# A nanobody against the small subunit of exodeoxyribonuclease 7

The surface this nanobody covers is helical, a mix of greasy, charged and polar side chains on the small subunit of exodeoxyribonuclease 7 from Actinomycetes. All three binding loops, CDR1, CDR2 and CDR3, reach it.

Target: MADEKPSYEQARAELAEIVAKLESGGVPLAESMQLWKRGEELAARCQEELDGARQLIDEARQQSQTGGEPPADLGQPSAEPLA

Starting nanobody: QVQLVESGGGSVQAGGSLRLSCAASGNTSGIYIMGWFRQAPGKEREGVAALSTILDKTYYADSVKGRFTVSLDNAKNTVYLQMNSLKPEDTALYYCAAGSTFVIKFFANLELYKYWGQGTQVTVSA

This is the structural model for those sequences.
């Protein structure tokens, strides 16, 4: 069967609700501890998705740039920018 | 292990603006808050602004609310602090910090931040 992991959007929304509850100050201690635990799980999930997206963007930029070179100067030999 | 490098400090007249940058590098796993602190001579380090790296929410000290804006460029892993309408009392060494809390109401609590930059000086003359 399909994995029931929450999407990034669902995880972010649930985390935001947990944060709002914890910031309100009205939650009993036992419930607060459970919310913190769940919040840590959701935060890690959100970060995994954000890190994955950033890595894909970086890879796309590297593939569209085949290695930059500095402009040549008449007064000095040029150097490879990747060195 | 995260390195934070601040830039953008300098001198400006009252009423002026500066934009600070904080580039984060290394393994940012478990880093959910990034914040700006400042310390004037003879004073304690105080929280200025912070943002959640995962919820895109921001918090500000009352003394800078409406004048300062914190933002994140996720693609560059860089946090900015836009400082407008600067006052002489904003003169301080500004530090970037990173931590693991996802509840950012407590952003000014120094103990929530594991990594710190070296600081960048902001001087506002009357």
């Amino acid at each position: 069967m399909a994995d029931e992991k929450p999407s990034y959007e669902q995880a972010r929304a649930e985390l935001a609700e947990i944060v709002a509850k914890l910031e309100s100050g009205g939650v009993p201690l036992a419930e607060s501890m459970q919310l913190w635990k769940r919040g840590e799980e959701l935060a890690a999930r959100c970060q995994e998705e954000l890190d994955g997206a950033r890595q894909l963007i970086d890879e796309a930029r590297q593939q569209s740039q085949t290695g930059g070179e500095p402009p040549a100067d008449l007064g000095q030999p040029s150097a490879e920018p990747l060195a | 292990q995260v390195q934070l490098v601040e830039s953008g400090g300098g001198s400006v007249q009252a009423g002026g603006s500066l934009r600070l940058s904080c580039a984060a590098s290394g393994n940012t796993s478990g880093i959910y808050i990034m914040g700006w602190f400042r310390q004037a001579p003879g004073k304690e380090r105080e929280g200025v602004a912070a943002l959640s790296t995962i919820l895109d929410k921001t918090y500000y000290a009352d003394s800078v609310k409406g004048r300062f804006t914190v933002s994140l460029d996720n693609a560059k892993n860089t946090v900015y602090l836009q400082m407008n309408s600067l006052k002489p009392e904003d003169t301080a060494l500004y530090y970037c910090a990173a931590g693991s809390t996802f509840v950012i109401k407590f952003f000014a609590n120094l103990e929530l931040y594991k990594y710190w930059g070296q600081g960048t000086q902001v001087t506002v003359s009357a």

Every structure and binding effect here is computed rather than measured, and may be mistaken. Numbering runs sequentially along each chain, not by an antibody scheme. Substitutions are always in the binder, and the residues they touch belong to the target. Each mutant is made from the best design so far and compared with it.

## The edge around the target's Glu23

The first mutant combines Ser29Gly, Thr101His, Val103Leu and Lys105Ser. Ser29 grazes Gln47, Thr101 grazes Trp36, Val103 rests against Leu22, Glu23 and Trp36, and Lys105 lies against Glu23 and hydrogen-bonds to it. Does the binder become less sticky?

Prediction: Yes, less sticky. No reliable binding arrangement emerges, and this mutant alone cannot show which substitution is responsible.

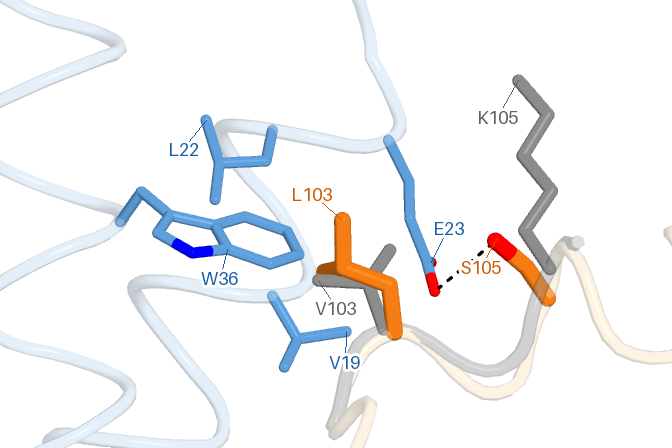
Val103Leu and Lys105Ser near the target's Val19, Leu22, Glu23 and Trp36, with old side chains gray, new ones orange and target residues blue. Dashes in these pictures mark polar contacts in a single prediction; the text goes by what most predictions agree on, which may be fewer bonds.

In CDR2, Tyr59 hydrogen-bonds to Glu23. If Tyr59Arg were built, would it beat the best design so far?

Prediction: Most likely, yes. Arg59 forms a salt bridge with Glu23, and the backbone of the binder's Ile104 also bonds to that glutamate. A positive charge probably suits the carboxylate better than a neutral hydroxyl does. Tyr59Arg is carried forward.

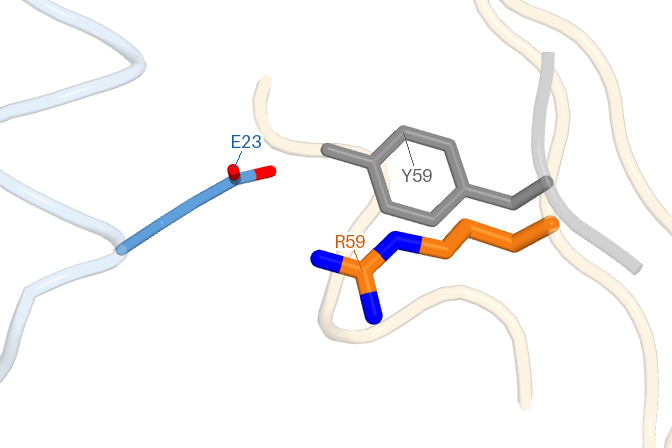
Tyr59Arg beside the target's Glu23.

## The greasy middle and its borders

Consider Tyr32Ser, Leu55Phe, Asp56Gly and Ile104Pro together. Tyr32 lies on Ala43 and Gln47 and bonds to the backbone of Ala44. Leu55 covers Arg12, Leu15 and Ala16, with a backbone bond to Arg12. Asp56 brushes Arg12, and Ile104 has its backbone bond to Glu23. Should we worry about binding?

Prediction: Yes, it is expected to worsen greatly. The complex cannot be modelled with confidence. Losing a ring and putting proline's constraint on the backbone could both matter, but neither is isolated.

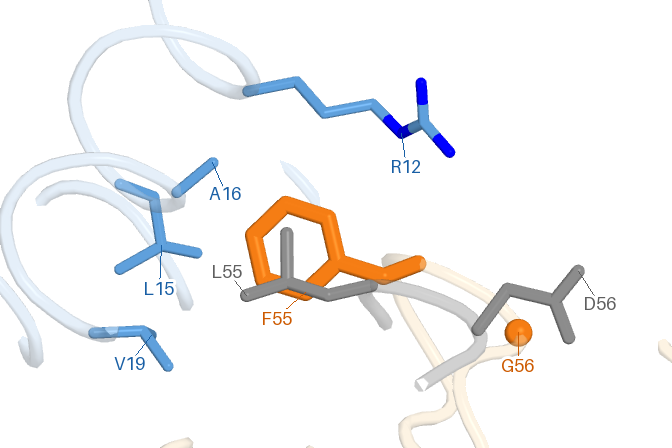
Leu55Phe and Asp56Gly near the target's Arg12, Leu15, Ala16 and Val19.

Phe102, in CDR3, nestles among Leu15, Trp36, Gly39, Glu40 and Ala43. Does Phe102Asn loosen the binder's grip?

Prediction: Yes, the modelled grip is weaker. Asn102 keeps only Leu15, and the binder's Ile31 loses its backbone bond to Gln47. Glycine and alanine leave room on a helix face, which a small polar amide probably fills less well than a greasy ring.

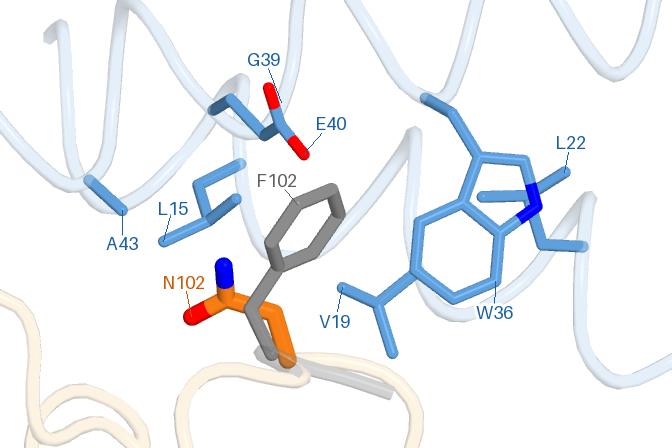
Phe102Asn among the target's Leu15, Val19, Leu22, Trp36, Gly39, Glu40 and Ala43.

Tyr32, in CDR1, spans Ala43, Ala44 and Gln47. Would a Tyr32Leu mutant outdo the best design so far?

Prediction: Probably not; it would fall short. Leu32 only skims Ala43 and Gln47, and the binder's Thr28, Gly30 and Ile31 lose their backbone bonds to Gln47. A flat ring may help hold the whole loop in place.

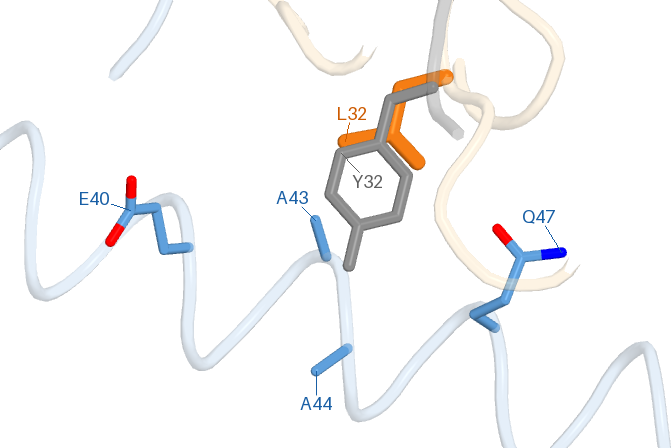
Tyr32Leu facing the target's Glu40, Ala43, Ala44 and Gln47.

Ile54 sits against Leu15 and Cys46, and its backbone bonds to Arg12. Could Ile54Phe wreck binding?

Prediction: Yes, binding is predicted to be far worse. No trustworthy placement is found. Both residues are hydrophobic, so the likely difficulty is fitting a larger, rigid ring into this space.

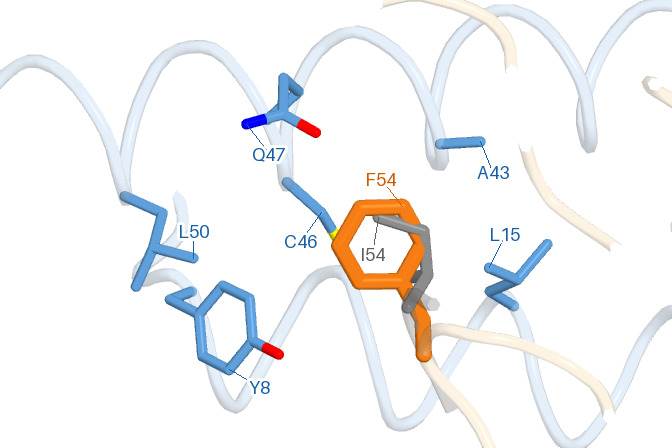
Ile54Phe near the target's Tyr8, Leu15, Ala43, Cys46, Gln47 and Leu50.

Now take Thr28Tyr, Gly30Leu, Leu55Val and Phe102Lys. Thr28 and Gly30 make backbone bonds to Gln47, Leu55 covers Arg12, Leu15 and Ala16, and Phe102 fills the patch between Leu15 and Trp36. Is this mutant less sticky?

Prediction: Yes, much less. Its position on the target is uncertain. A charge in the greasy site at binder position 102 is a plausible cause, though the other substitutions may contribute.

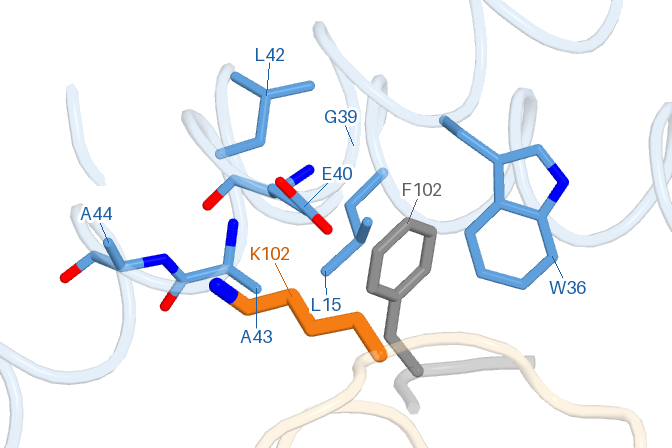
Phe102Lys laid onto the earlier design's pose, near the target's Leu15, Trp36, Gly39, Glu40 and Ala43.

Another mutant joins Ser29Arg, Ile31Glu, Leu55Ile and Phe102Gln. Ser29 grazes Gln47 and the Ile31 backbone bonds to it, while Leu55 and Phe102 both touch Leu15 and its surroundings. Would it beat the best design so far?

Prediction: Probably not; it would fall far short. No convincing complex forms in the model. This fits a dislike of polar side chains at binder position 102, without proving it.

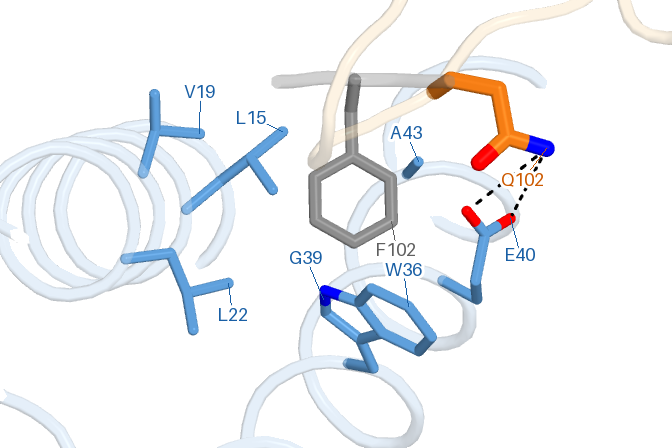
Phe102Gln near the target's Leu15, Val19, Leu22, Trp36, Gly39, Glu40 and Ala43.

## The Gln47 and Glu23 flanks

Tyr32Gly removes the side chain that lies across Ala43, Ala44 and Gln47. Is that cause for concern?

Prediction: Yes, binding should worsen sharply. The binder has no dependable position. Glycine offers no side chain for packing and probably makes CDR1 floppier too.

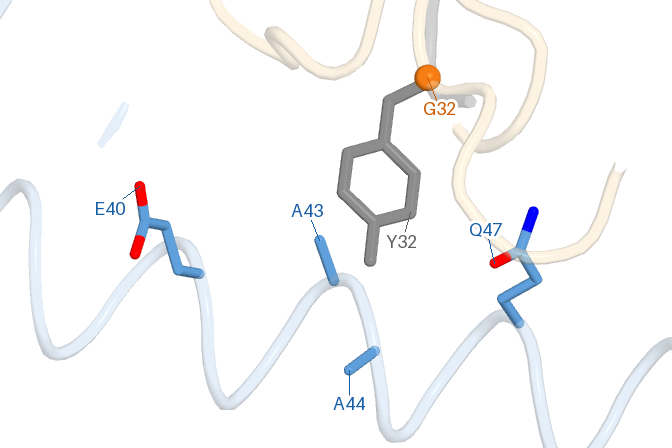
Tyr32Gly laid onto the earlier design's pose, beside the target's Glu40, Ala43, Ala44 and Gln47.

Ser29 makes only glancing contact with Gln47. Does Ser29Asp cost the binder any stickiness?

Prediction: No, it is about equally sticky. Asp29 lands near the target's like-charged Asp51, and the binder's Ile104 loses its bond to Glu23. Water may soften the repulsion at this peripheral spot. The substitution is not kept.

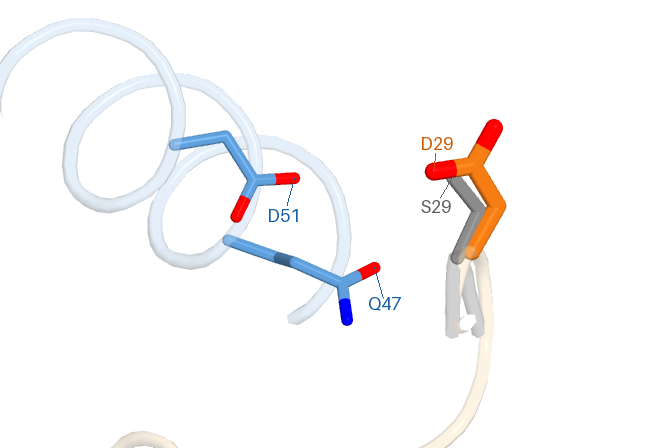
Ser29Asp near the target's Gln47 and Asp51.

Lys105 lies against Glu23, bonding to it through its own backbone and to the glutamate's backbone. Would Lys105Ser alone come out ahead?

Prediction: Probably not; they would be even. Ser105 still touches Glu23 and hydrogen-bonds to it, suggesting that charge is dispensable here. Elsewhere, small gains and losses appear to balance. Lys105 stays.

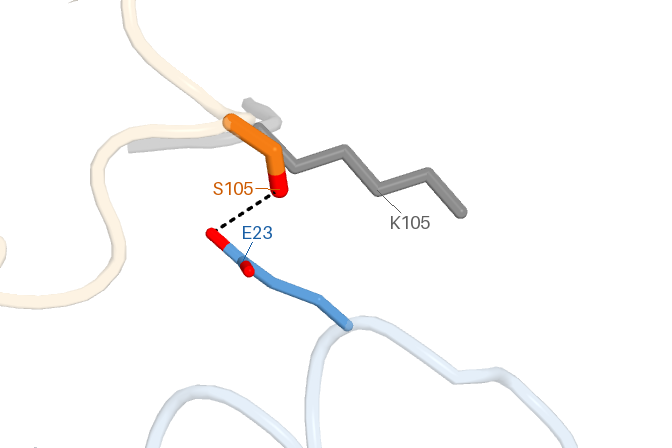
Lys105Ser beside the target's Glu23.

Gly30 reaches Gln47 through a backbone hydrogen bond. Should Gly30Leu worry us?

Prediction: Yes, binding is expected to weaken. Leu30 makes no lasting contact, and the binder's Thr28 and Ile31 also let go of Gln47. Glycine probably permits a loop shape that leucine disfavors.

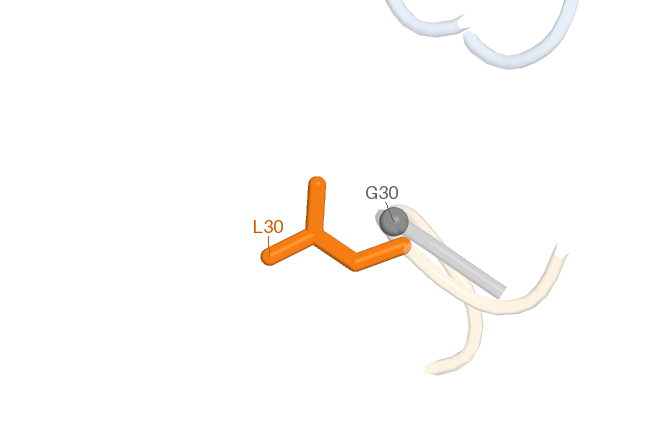
Gly30Leu, with the old binder laid onto the new pose and no target residue close enough to draw.

Tyr32Asp puts a carboxylate in place of the ring on Ala43, Ala44 and Gln47. Does the binder become less sticky?

Prediction: Yes, far less. The modelling settles on no clear arrangement. Aspartate is short and costly to strip of water, probably a poor match for alanines with the target's acidic Glu40 nearby.

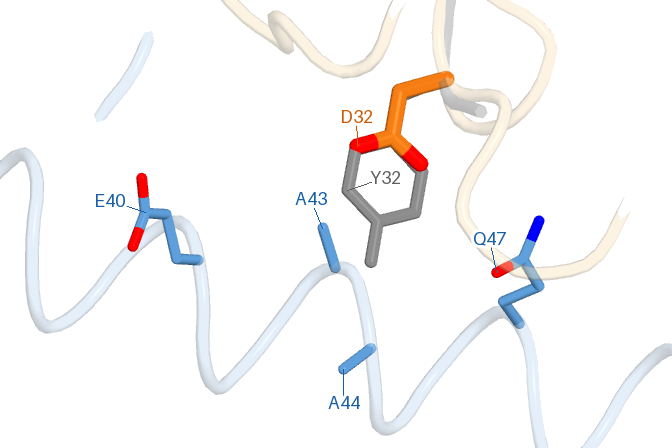
Tyr32Asp laid onto the earlier design's pose, near the target's Glu40, Ala43, Ala44 and Gln47.

## Around the target's Trp36 and Ala43

Thr101 only brushes Trp36. If Thr101Ser were built, would it beat the best design so far?

Prediction: Most likely, yes. Ser101 brushes Trp36 just as lightly, while the binder's Phe102 now reaches Leu22 and its Ile104 loses the bond to Glu23. Dropping a methyl may let CDR3 settle, but the contacts do not clearly explain the gain. Thr101Ser is carried forward.

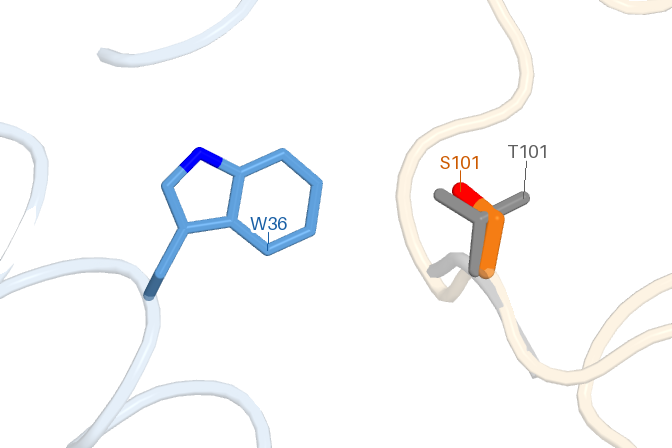
Thr101Ser beside the target's Trp36.

Consider Tyr32Phe, Ile33Ala, Asp56Glu and Phe106Glu. Tyr32 spans Ala43, Ala44 and Gln47, Asp56 skims Arg12 and Pro81, and Ile33 and Phe106 have no persistent contact. Might this set damage binding?

Prediction: No, it should enhance it. Phe32 rests on Ala43, Ala44 and Gln47, so the tyrosine hydroxyl seems unnecessary. The other new residues have no regular contact with the target. The binder's Phe102 leaves Ala43, and its Lys105 loses a backbone bond to Glu23. The contacts leave the gain unexplained, and no single substitution can take the credit. All four are carried forward.

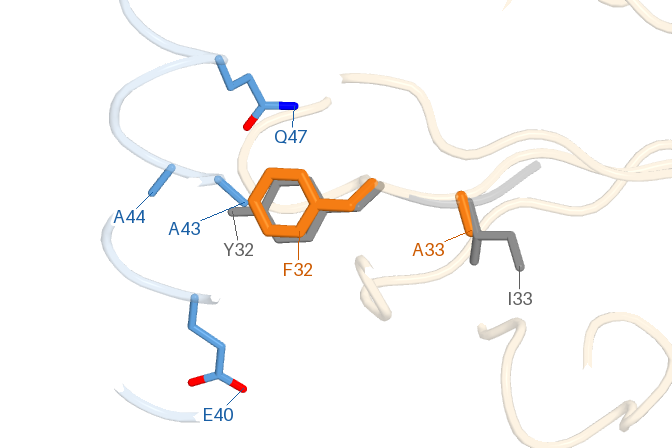
Tyr32Phe and Ile33Ala near the target's Glu40, Ala43, Ala44 and Gln47.

Now take Thr28Asn, Ser29Thr, Phe32Trp and Arg59Leu. The Thr28 backbone bonds to Gln47, Ser29 grazes it, Phe32 covers it along with Ala43 and Ala44, and Arg59 pairs with Glu23. Does the grip slacken?

Prediction: Yes, the computed grip is weaker. Asn28 and Thr29 behave like their predecessors, while Trp32 lies on Glu40, Ala43 and Ala44 and hydrogen-bonds to Gln47. However, Leu59 forfeits the salt bridge, and the binder's Ile31 releases Gln47. The lost charge pair is a likely contributor, though it is not tested alone.

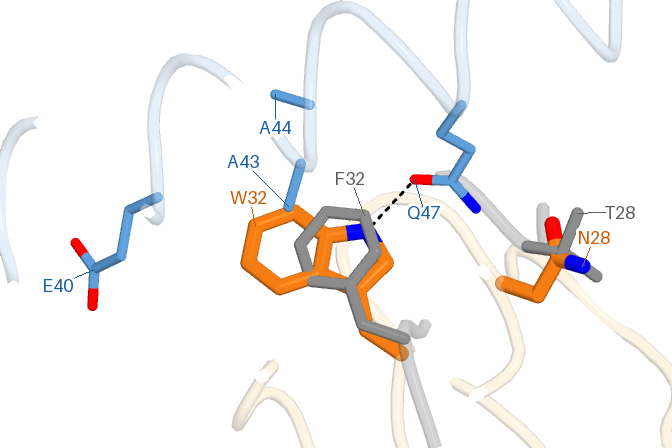
Phe32Trp and Thr28Asn near the target's Glu40, Ala43, Ala44 and Gln47.

## Along the helix from Arg12 to Glu23

This mutant carries Ile31Phe, Phe32Gly, Ile54Arg and Leu55Tyr. The Ile31 backbone bonds to Gln47, and Phe32 covers Ala43, Ala44 and Gln47. Ile54 touches Leu15, Ala43, Cys46 and Gln47, while Leu55 lies along Arg12, Leu15, Ala16 and Val19. Would it outdo the best design so far?

Prediction: Probably not; it would trail far behind. No credible fit appears. Glycine at binder position 32 was already predicted to be damaging alone, and arginine in a greasy site may add to the harm.

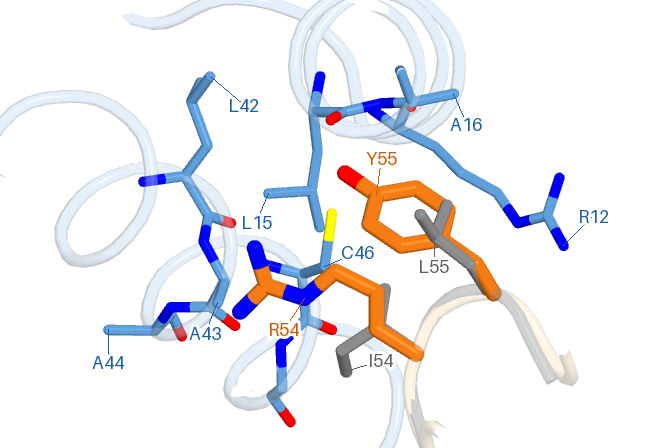
Leu55Tyr and Ile54Arg laid onto the earlier design's pose, near the target's Arg12, Leu15, Ala16, Ala43, Cys46 and Gln47.

Consider Thr28Val, Phe32Ala, Leu55Trp and Arg59Leu. Thr28 and Phe32 engage Gln47, Leu55 runs from Arg12 to Val19, and Arg59 pairs with Glu23. Should we fear for binding?

Prediction: Yes, a large loss is expected. The binder cannot be placed reliably. Removing both the ring and the charged partner probably hurts, and the effect of tryptophan cannot be separated out.

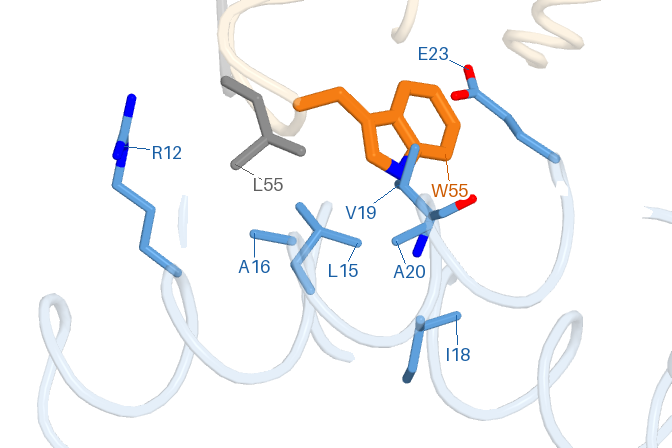
Leu55Trp laid onto the earlier design's pose, near the target's Arg12, Leu15, Ala16, Val19 and Glu23.

Val103 tucks against Leu22, Glu23 and Trp36. Does Val103Leu alone make the binder less sticky?

Prediction: Yes, less sticky. Leu103 keeps Leu22 and Trp36 but trades Glu23 for Val19. The longer side chain may fit less snugly, which could also partly explain the first mutant's result.

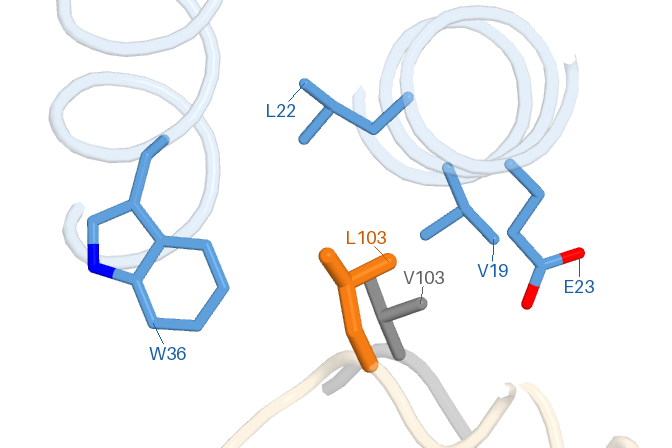
Val103Leu among the target's Val19, Leu22, Glu23 and Trp36.

## What this surface wants from a binder

The best design overall carries Tyr32Phe, Ile33Ala, Asp56Glu, Tyr59Arg, Thr101Ser and Phe106Glu. It is predicted to bind far better than the starting nanobody, with moderate confidence in the modelled interface.

Final nanobody: QVQLVESGGGSVQAGGSLRLSCAASGNTSGIFAMGWFRQAPGKEREGVAALSTILEKTRYADSVKGRFTVSLDNAKNTVYLQMNSLKPEDTALYYCAAGSSFVIKEFANLELYKYWGQGTQVTVSA

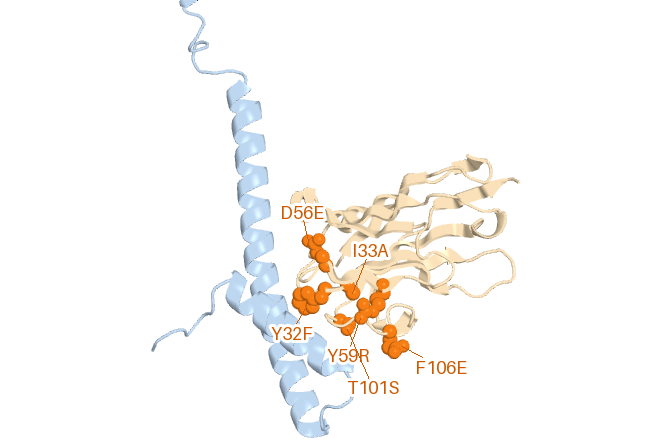
The whole final complex, with the target pale blue, the binder pale orange and side chains that differ from the start as orange spheres.

The predictions favor a greasy center with closely fitted side chains. The binder's Phe102 fills the patch lined by the target's Leu15, Val19, Leu22 and Trp36, with compact Val103 and Ile54 to either side. The binder's Leu55 also packs here, though it is never varied alone.

On one flank, they favor a flat ring, phenylalanine or tyrosine, at binder position 32, and glycine at 30 so that the CDR1 backbone can bond to the target's Gln47. On the other, they favor positive charge facing the target's Glu23, supplied by the binder's Arg59 and, in the final model, Lys57. Serine is preferred to threonine at binder position 101, while 29 tolerates aspartate and 105 tolerates serine.

They argue against polar residues at binder position 102, extra bulk at 30, 54 or 103, and giving up the ring at 32.